Target, the flagellar protein FlbD from bacteria: MIKLTKTDGRELLLNPDLIEIVEEAPDTHITLNNGHRYLVLESAMEIREKIIFFRAEIQQKISGVIPFSEPG
Starting antibody Fv (HC, heavy chain; LC, light chain), with residues numbered in sequence along each chain: VH: EVQLLESGGGLVQPGGSLRLSCAASGFTFNKYAMSWVRQAPGKGLEWVSTISPLGLVTYDAESVKGRFTISRDNSKNTLYLQMNSLRAEDTAVYYCAKGAPGTPLKRAGNLFDPWGQGTLVTVSS VL: QSALTQPRSVSGSPGQSVTISCTGTRSNIGYGNFVSWYQQHPGKAPKVIIYDVSKRPSGVPDRFSGSKSGNTASLTISGLQAEDEADYYCSAYAGSSVLFGGGTKVTVL

Co-folded model of the target and the binder:
């Protein structure tokens, strides 16, 4: 799950495996593979970074290389 | 406790270069966007640059774009600012500031908490 | 000149209220945008007092309050105390930039 902030300031946790398209026009639109769309404040590149971080954390926990970090 | 300790300030000639460092402790560094904010002597605050938690996205003030480069080394819990082509108007105390967790990068300035104590950069002949 | 306009100074007696304005445009302070306030004592680093227009971080006294109307944000210090004498900066963002006001010196008489 990745944390995103909607344009109204409310937060959500999104399963990044469900994302089909991320585009900016000019707000960031996330289109899920079921057709649902969300408007968020993060840029497309920030969403990409959050996805990279999420997958790296999963990989590290599977391999046992880095202990689970406490969320900030 | 969260601590941010800036270093690398000093006296430099116009056109010169300096690299600032900010050593971070007391939090999980790679979860937070980090920023540099400066304050010229007797003047107000001016945002300089912001970097995303993994360093993949940066934003720079127009006044420093092309001359300053923000970077981070998450293995050393250290934020950097490489300053090239320095000018007299770059003379300031440079603060390192921590963003809120998970905050969109565009809104990093909404909650700078905490700030370091700053390092002085003087650009003078 | 700063993109966000603040009065140069305000003053009040202990126990009174003072209000600091921060005026910008629709694109930075207006419609739905967030505003923050930072306190800076002489020789010290800034400290956040208000974020998200009106929210106080833990440890900030409830005599500090924030609001906004139109393109103007306001910081109010009620029950003014000597320790509130400091410089105060508003901040907002425009696109990918962070803007600060020019700062307001609060003097406690």
The structures and the binding outcomes reported here were all computed by structure prediction; none was measured.

### HC G102L

The first candidate carried G102L, in CDR-H3 of the HC. Gly102 has no side chain, and its contribution was a backbone hydrogen bond to the target's Lys50.

The result was a predicted loss, so the starting design was kept. Leu102 preserved the backbone hydrogen bond and added contacts with target Lys50 and Phe53. HC Arg107 also gained a hydrogen bond to the backbone of target Gly9, while HC Val57 lost its contact with target Glu46. The contacts do not explain the loss on balance; one possibility is that the loop tolerated a bulky side chain poorly where glycine had been.

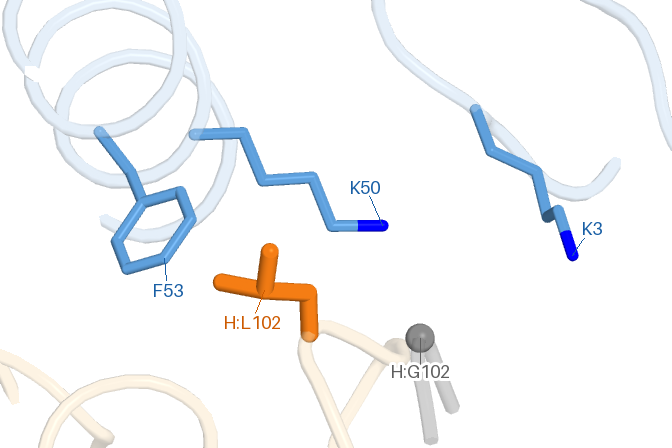
Close-up of HC G102L, with the old side chain in gray, the new one in orange and target residues Lys3, Lys50 and Phe53 in blue. Only one of the repeated predictions is pictured each time, with dashes for its possible hydrogen bonds; some don't hold up in repeat predictions, and the text doesn't count them.

### HC P104S

The next candidate carried P104S, also in CDR-H3. Pro104 sat against target Thr5, Leu41 and Glu42, giving the loop a compact nonpolar contact.

Binding was again computed to weaken, a predicted loss, and the starting design still stood. The model did not settle on a reliable placement for Ser104, so its contacts cannot be described. Serine is smaller and more polar than proline, and probably made a poorer partner for Leu41.

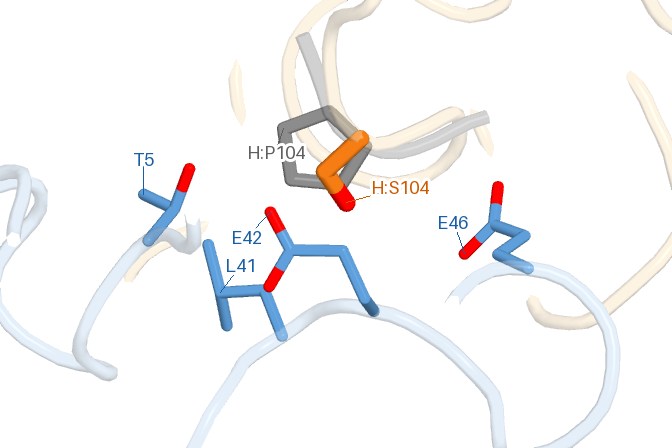
Close-up of HC P104S with target residues Thr5, Leu41, Glu42 and Glu46.

### LC Y31R + N33I

This candidate changed two residues in CDR-L1 of the LC: Y31R and N33I. Neither Tyr31 nor Asn33 had a lasting contact with the target.

The pair brought a predicted gain and was carried forward as the best design so far. Even so, neither Arg31 nor Ile33 made a steady target contact in this model, so the contacts do not account for the improvement. Because the substitutions were made together, the gain cannot be assigned to one of them.

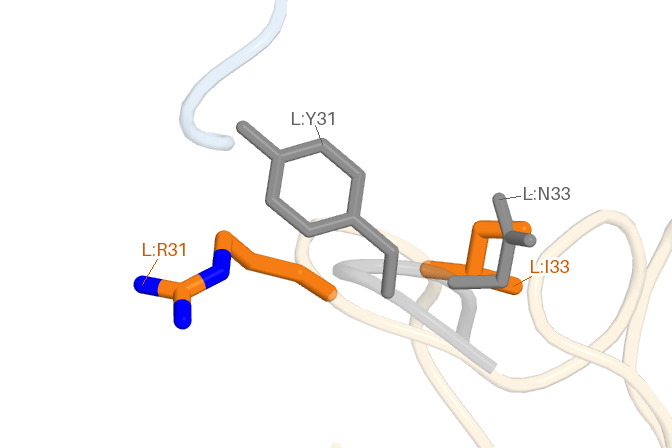
Close-up of LC Y31R and N33I, with no target residue near enough to be drawn.

### HC V57A

V57A shortened a side chain in CDR-H2. In the best design so far, Val57 rested against target Met45 and Glu46.

A predicted loss followed, and the substitution was dropped. Ala57 made only slight contact with target Met45 and Glu49, and the backbone hydrogen bond from HC Pro101 to target Lys3 disappeared. The likely reason is size: alanine is too small to fill the space that valine occupied beside Met45.

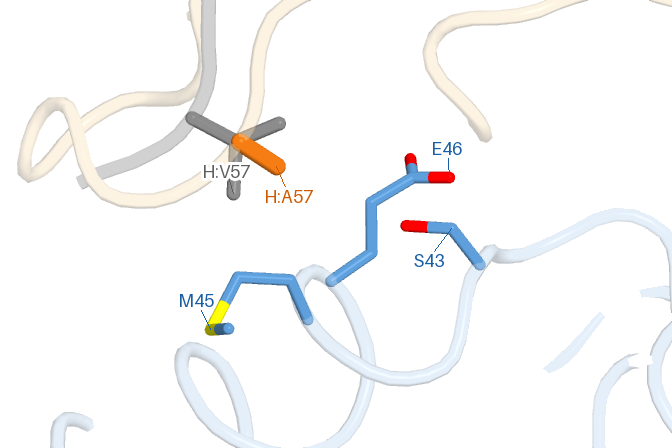
Close-up of HC V57A with target residues Ser43, Met45 and Glu46.

### HC F29L + K31Y

This candidate joined two substitutions in CDR-H1, F29L and K31Y. Phe29 did not touch the target, whereas Lys31 lay against target Phe53.

The outcome was a predicted gain, and both substitutions entered the best design so far. Leu29 still made no target contact. Tyr31 kept the contact with Phe53 and added a hydrogen bond to target Glu57. A side chain that is both aromatic and able to hydrogen-bond plausibly suits this pair of neighbors, although F29L was never tested separately and may have contributed.

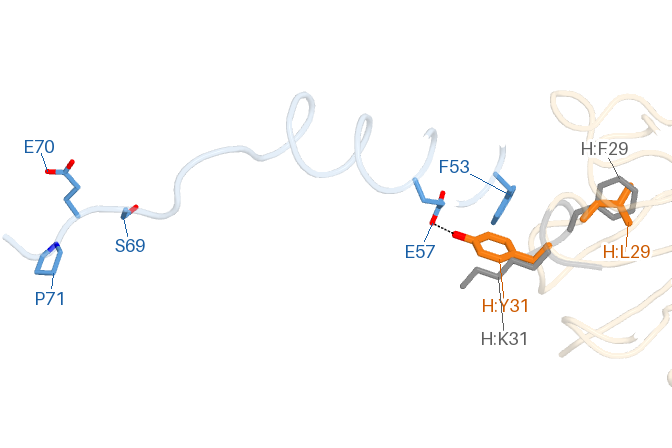
Close-up of HC F29L and K31Y with target residues Phe53, Glu57, Ser69, Glu70 and Pro71.

### HC Y31R + S52Y

The next candidate combined Y31R in CDR-H1 with S52Y in CDR-H2. Tyr31 touched target Phe53 and hydrogen-bonded to Glu57; Ser52 hydrogen-bonded to target Glu49.

Together they gave a large predicted loss, and the best design so far was unchanged. Arg31 formed a salt bridge with Glu57 but gave up the contact with Phe53. Tyr52 spread over target Glu46, Glu49 and Lys50 without the hydrogen bond that Ser52 had made. Nearby, HC Val57 gained a backbone hydrogen bond to Glu49, and HC Tyr59 gained hydrogen bonds to target Ser43 and Glu46. HC Gly55 lost its backbone hydrogen bond to Glu49, and HC Leu105 its contact with Glu46. The much larger residue at 52 may have disturbed its surroundings, but the two effects cannot be separated.

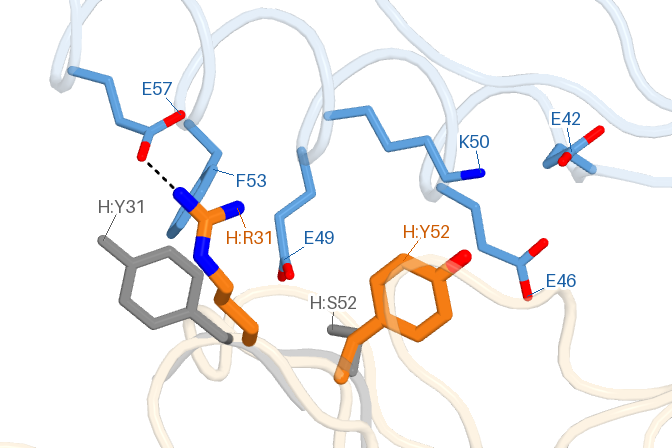
Close-up of HC Y31R and S52Y with target residues Glu42, Glu46, Glu49, Lys50, Phe53 and Glu57.

### HC Y31N + V57T

Here Y31N was paired with V57T. The residues replaced were Tyr31, which engaged target Phe53 and Glu57, and Val57, which rested on target Met45 and Glu46.

The candidate showed a predicted loss and was set aside. Asn31 only grazed Phe53 and no longer hydrogen-bonded to Glu57. Thr57 made faint contact with Met45, Glu46 and Glu49, and the backbone hydrogen bond from HC Gly55 to Glu49 was lost. Asparagine lacks tyrosine's aromatic ring, which probably weakened the contact with Phe53; how much V57T added is unknown.

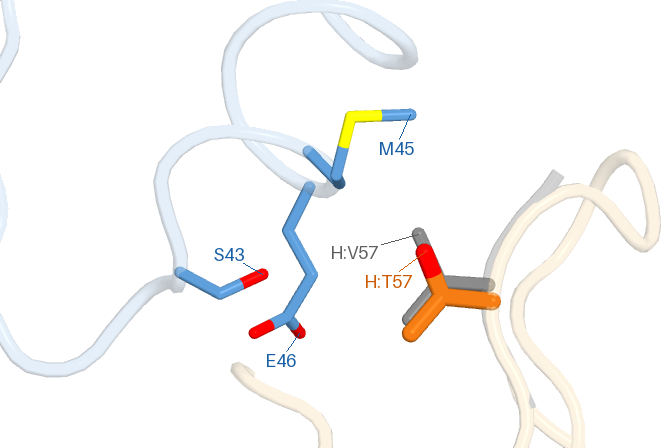
Close-up of HC V57T with target residues Ser43, Met45 and Glu46.

### HC V57S + P101L

V57S was joined by P101L in CDR-H3. Val57 was in contact with target Met45 and Glu46, while Pro101 offered a backbone hydrogen bond to target Lys3.

Another predicted loss left the best design so far in place. Leu101 retained the backbone hydrogen bond to Lys3. Ser57 lay close to target Ser43, Met45, Glu46 and Glu49 but touched each only lightly. Serine's smaller, more polar side chain is a plausible cause, though P101L cannot be ruled out.

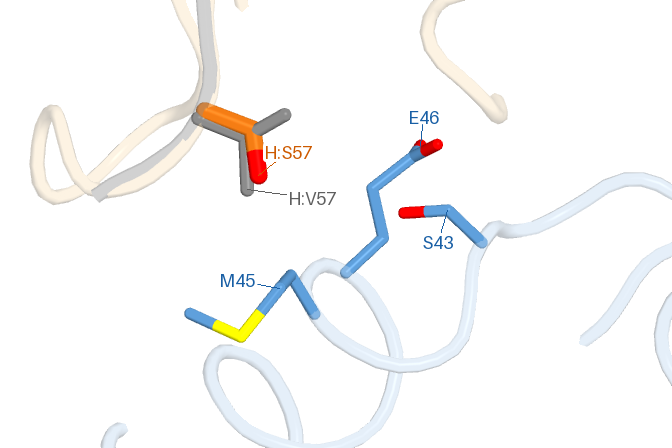
Close-up of HC V57S with target residues Ser43, Met45 and Glu46.

### HC R107A

R107A removed a long, positively charged side chain from CDR-H3. In the best design so far, Arg107 had only a marginal contact with target Leu41.

This single substitution produced a predicted gain and was carried forward. Ala107 did not touch the target, but HC Lys106 now lay against Leu41, and LC Phe34 gained contact with target Thr5. Trimming the bulky arginine may have made room for these neighbors.

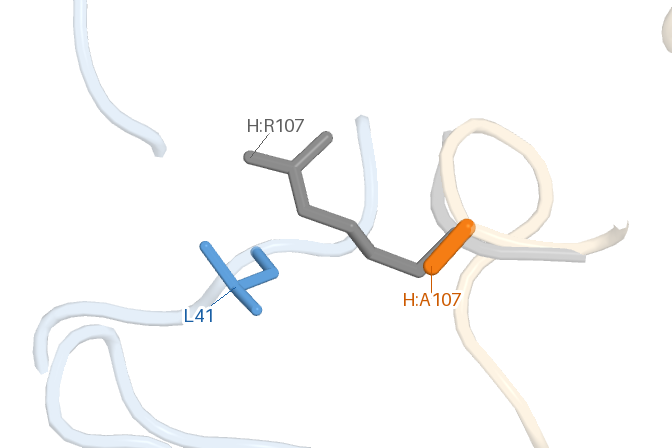
Close-up of HC R107A with target residue Leu41.

### HC L56M + V57A

Two adjacent CDR-H2 residues were changed, L56M and V57A. Leu56 packed against target Glu49 and gave it a backbone hydrogen bond; Val57 contacted Met45 and Glu46.

The pair resulted in a predicted loss and was not kept. Met56 preserved the backbone hydrogen bond and reached target Met45, Arg48, Glu49 and Ile52. Ala57 touched Met45 but not Glu46. The extra reach of methionine did not translate into a better prediction, perhaps because alanine again filled less space at 57.

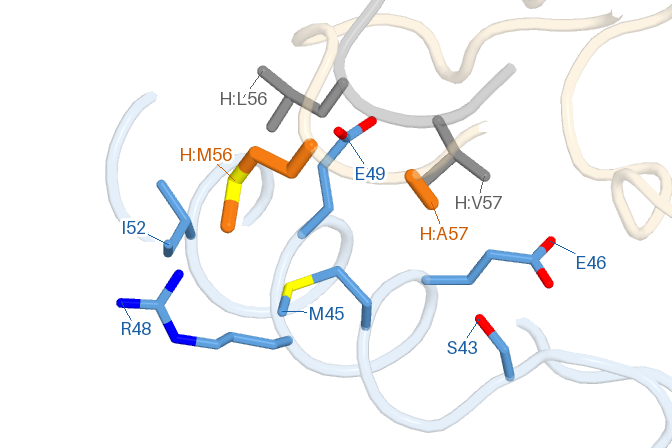
Close-up of HC L56M and V57A with target residues Ser43, Met45, Glu46, Arg48, Glu49 and Ile52.

### HC L56D

L56D replaced a nonpolar side chain with a negatively charged one. Leu56 was in contact with target Glu49, to which its backbone also hydrogen-bonded.

The computed outcome was a large predicted loss, and Leu56 was retained. Asp56 kept both the backbone hydrogen bond and the contact with Glu49, but brought a second negative charge close to that residue. Repulsion between like charges is the likely reason.

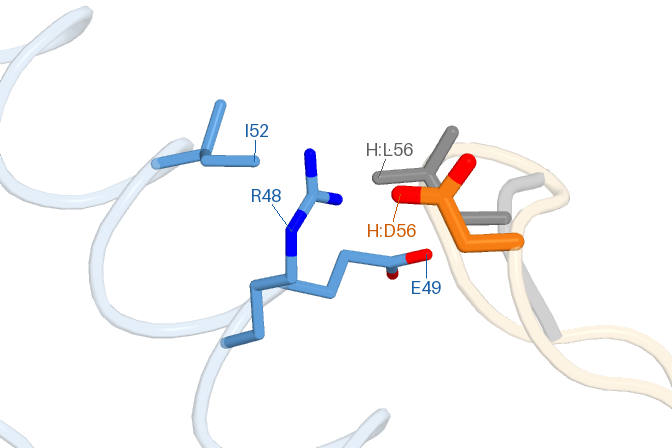
Close-up of HC L56D with target residues Arg48, Glu49 and Ile52.

### HC L54F + L105D

This candidate paired L54F in CDR-H2 with L105D in CDR-H3. Leu54 packed against target Glu49, Ile52 and Phe53 and made a backbone hydrogen bond to Glu49. Leu105 contacted target Glu46 and hydrogen-bonded to it through its backbone.

A large predicted loss ruled the candidate out. Phe54 reproduced all of Leu54's contacts, whereas Asp105 exchanged those with Glu46 for a salt bridge with target Lys50. The binder also shifted on the target: HC Tyr31 left Phe53 for target Gln60 and Phe68, HC Ser52 packed against Glu49, HC Gly102 lost its backbone hydrogen bond to Lys50, and HC Pro104 lost contact with Thr5. A negative charge placed near Glu46 may have contributed to the shift, but the pair leaves this unproven.

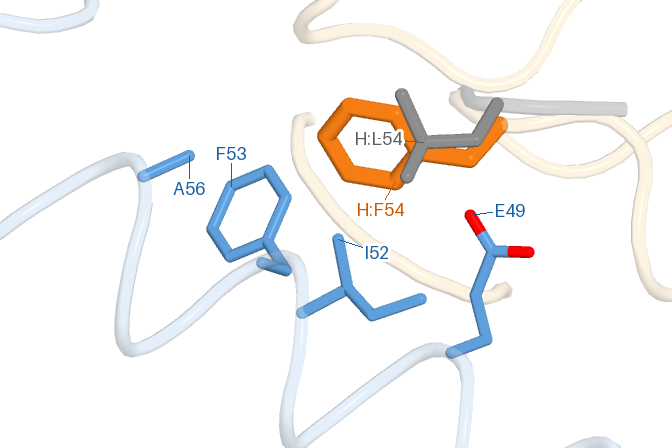
Close-up of HC L54F, with the old binder laid onto the new pose, and target residues Glu49, Ile52, Phe53 and Ala56.

### HC V57T + P104Q

V57T was tried alongside P104Q. Val57 lay against target Met45 and Glu46, and Pro104 against Thr5, Leu41 and Glu42.

The candidate suffered a large predicted loss, and neither substitution was retained. No dependable placement emerged for Thr57 or Gln104, so new contacts cannot be given. Both replacements are more polar than the originals, which may suit these partly nonpolar contacts less well.

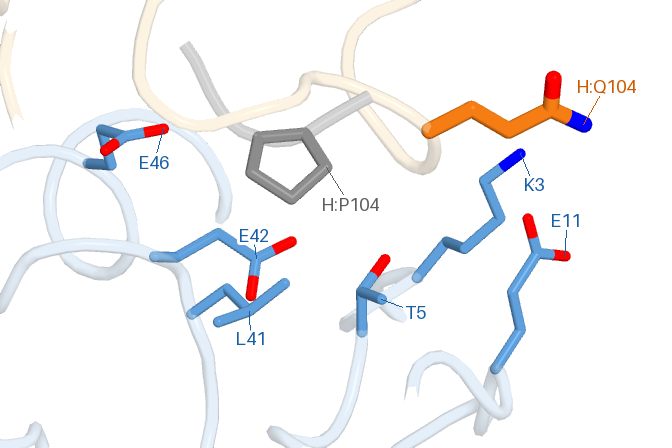
Close-up of HC P104Q, laid onto the earlier design's pose, with target residues Lys3, Thr5, Glu11, Leu41, Glu42 and Glu46.

### HC L105H

L105H was tested alone. Leu105 had both side-chain contact with target Glu46 and a backbone hydrogen bond to it.

Histidine at this position led to a large predicted loss, and leucine stayed. His105 only brushed against Glu46, and the backbone hydrogen bond was gone. The binder shifted; HC Tyr59 gained a hydrogen bond to Glu46, but HC Gly102 lost its backbone hydrogen bond to Lys50 and HC Pro104 its contact with Leu41. The more polar, ring-shaped side chain was probably a poor replacement for leucine here.

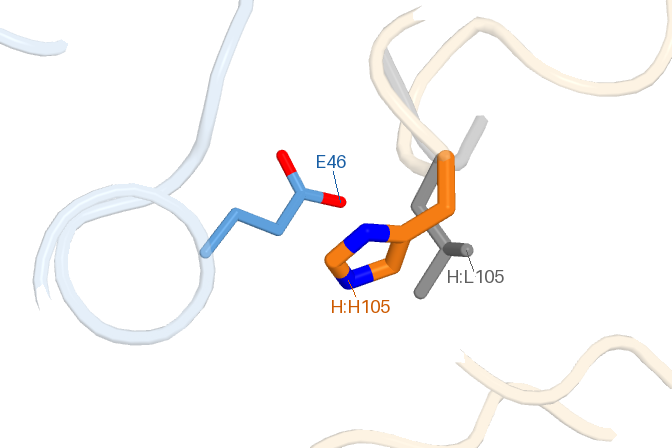
Close-up of HC L105H with target residue Glu46.

### HC L56G + P104K

L56G and P104K were introduced together. Leu56 contributed its contact with target Glu49 and a backbone hydrogen bond to the same residue; Pro104 covered Thr5, Leu41 and Glu42.

The prediction was a large loss, so the best design so far remained as it was. Neither Gly56 nor Lys104 could be placed reliably. Glycine removes the side chain at 56 entirely, a likely part of the cost, but the share due to P104K is unknown.

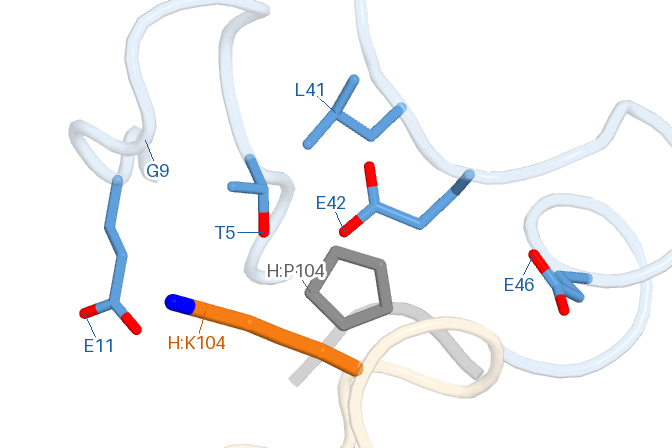
Close-up of HC P104K with target residues Thr5, Gly9, Glu11, Leu41, Glu42 and Glu46.

### HC G55S + L105I

This candidate made two modest changes, G55S and L105I. Gly55 lightly touched target Glu49, and Leu105 held Glu46 through side-chain contact and a backbone hydrogen bond.

It too came out as a predicted loss and was not adopted. Ser55 still touched Glu49 lightly, and Ile105 kept both interactions with Glu46. HC Asn30 gained a hydrogen bond to the backbone of target Pro67, and HC Leu54 a contact with target Phe68. Nothing in these contacts explains the loss.

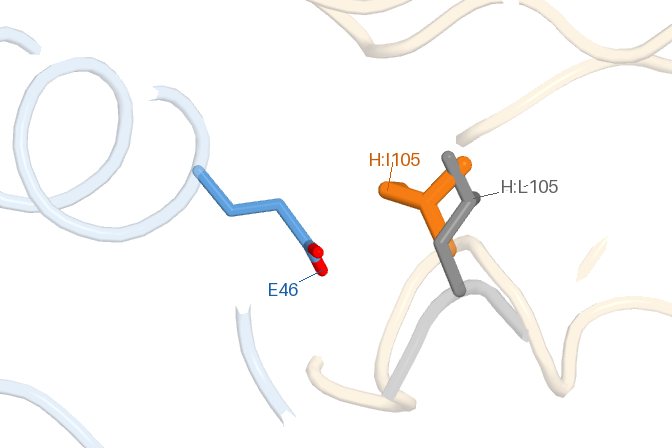
Close-up of HC L105I with target residue Glu46.

### HC S52Q + L56M

S52Q and L56M both fell in CDR-H2. Ser52 hydrogen-bonded to target Glu49, and Leu56 contacted the same glutamate while also hydrogen-bonding to it through the backbone.

The combination gave a large predicted loss and was rejected. Gln52 turned to Glu46, with a hydrogen bond and side-chain contact, in place of the bond to Glu49. Met56 kept Leu56's interactions and added Ile52. HC Tyr59 gained hydrogen bonds to Ser43 and Glu46 and packed on the latter, while HC Leu105 lost its contact with Glu46. The longer glutamine may have crowded out Leu105, though L56M was present as well.

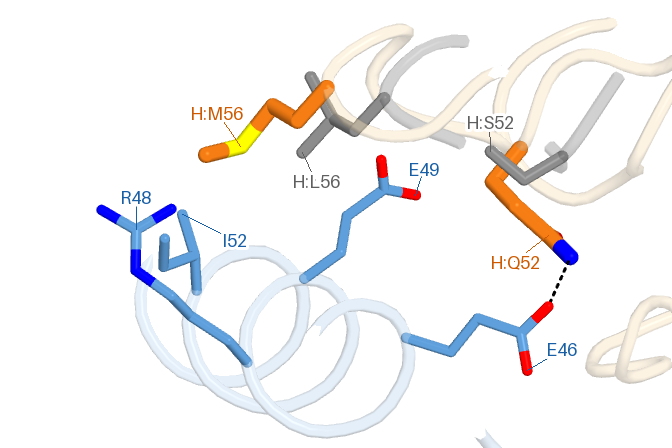
Close-up of HC S52Q and L56M with target residues Glu46, Arg48, Glu49 and Ile52.

### Overall best design

The best design overall was the one reached with R107A. It carried HC F29L, K31Y and R107A with LC Y31R and N33I, and showed a large predicted gain over the starting design. In its final model, LC Ile33 contacted target Asp8 and Gly9.

Final design: VH: EVQLLESGGGLVQPGGSLRLSCAASGFTLNYYAMSWVRQAPGKGLEWVSTISPLGLVTYDAESVKGRFTISRDNSKNTLYLQMNSLRAEDTAVYYCAKGAPGTPLKAAGNLFDPWGQGTLVTVSS VL: QSALTQPRSVSGSPGQSVTISCTGTRSNIGRGIFVSWYQQHPGKAPKVIIYDVSKRPSGVPDRFSGSKSGNTASLTISGLQAEDEADYYCSAYAGSSVLFGGGTKVTVL

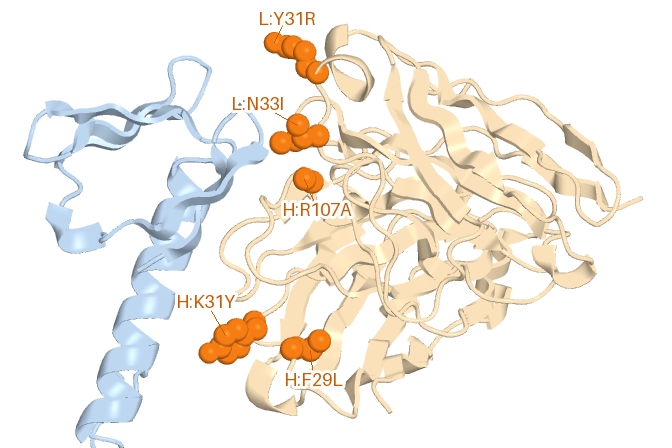
The whole final complex, with the target in pale blue, the binder in pale orange and the side chains that differ from the start as orange spheres.

### What this target wants from a binder

The predictions favored an HC surface that combines snug nonpolar contacts with hydrogen bonds to an acidic stretch of the target, chiefly Glu46, Glu49 and Glu57.

In CDR-H1, tyrosine at 31 was favored, meeting both Phe53 and Glu57; arginine and asparagine fared worse, though always alongside another substitution. In CDR-H2, valine at 57 was favored over alanine, which lost when tested alone, and over serine and threonine, tested only in pairs. Leucine suited 56, where aspartate beside Glu49 was strongly disfavored. A small serine at 52 appeared preferable to tyrosine or glutamine, again on paired evidence.

In CDR-H3, the predictions favored proline at 104, glycine at 102 and leucine at 105. Serine at 104, leucine at 102 and histidine at 105 each lost alone. Alanine at 107 was better than arginine, a reminder that a long charged side chain with little contact may be worth trimming. The LC pair Arg31 and Ile33 helped as a unit, for reasons the contacts leave open.

Above all, the predictions advise against adding negative charge near Glu49, and probably near Glu46, and against giving up compact nonpolar side chains at 57, 104 and 105. New contacts alone were no guarantee: several candidates gained them and still showed a predicted loss.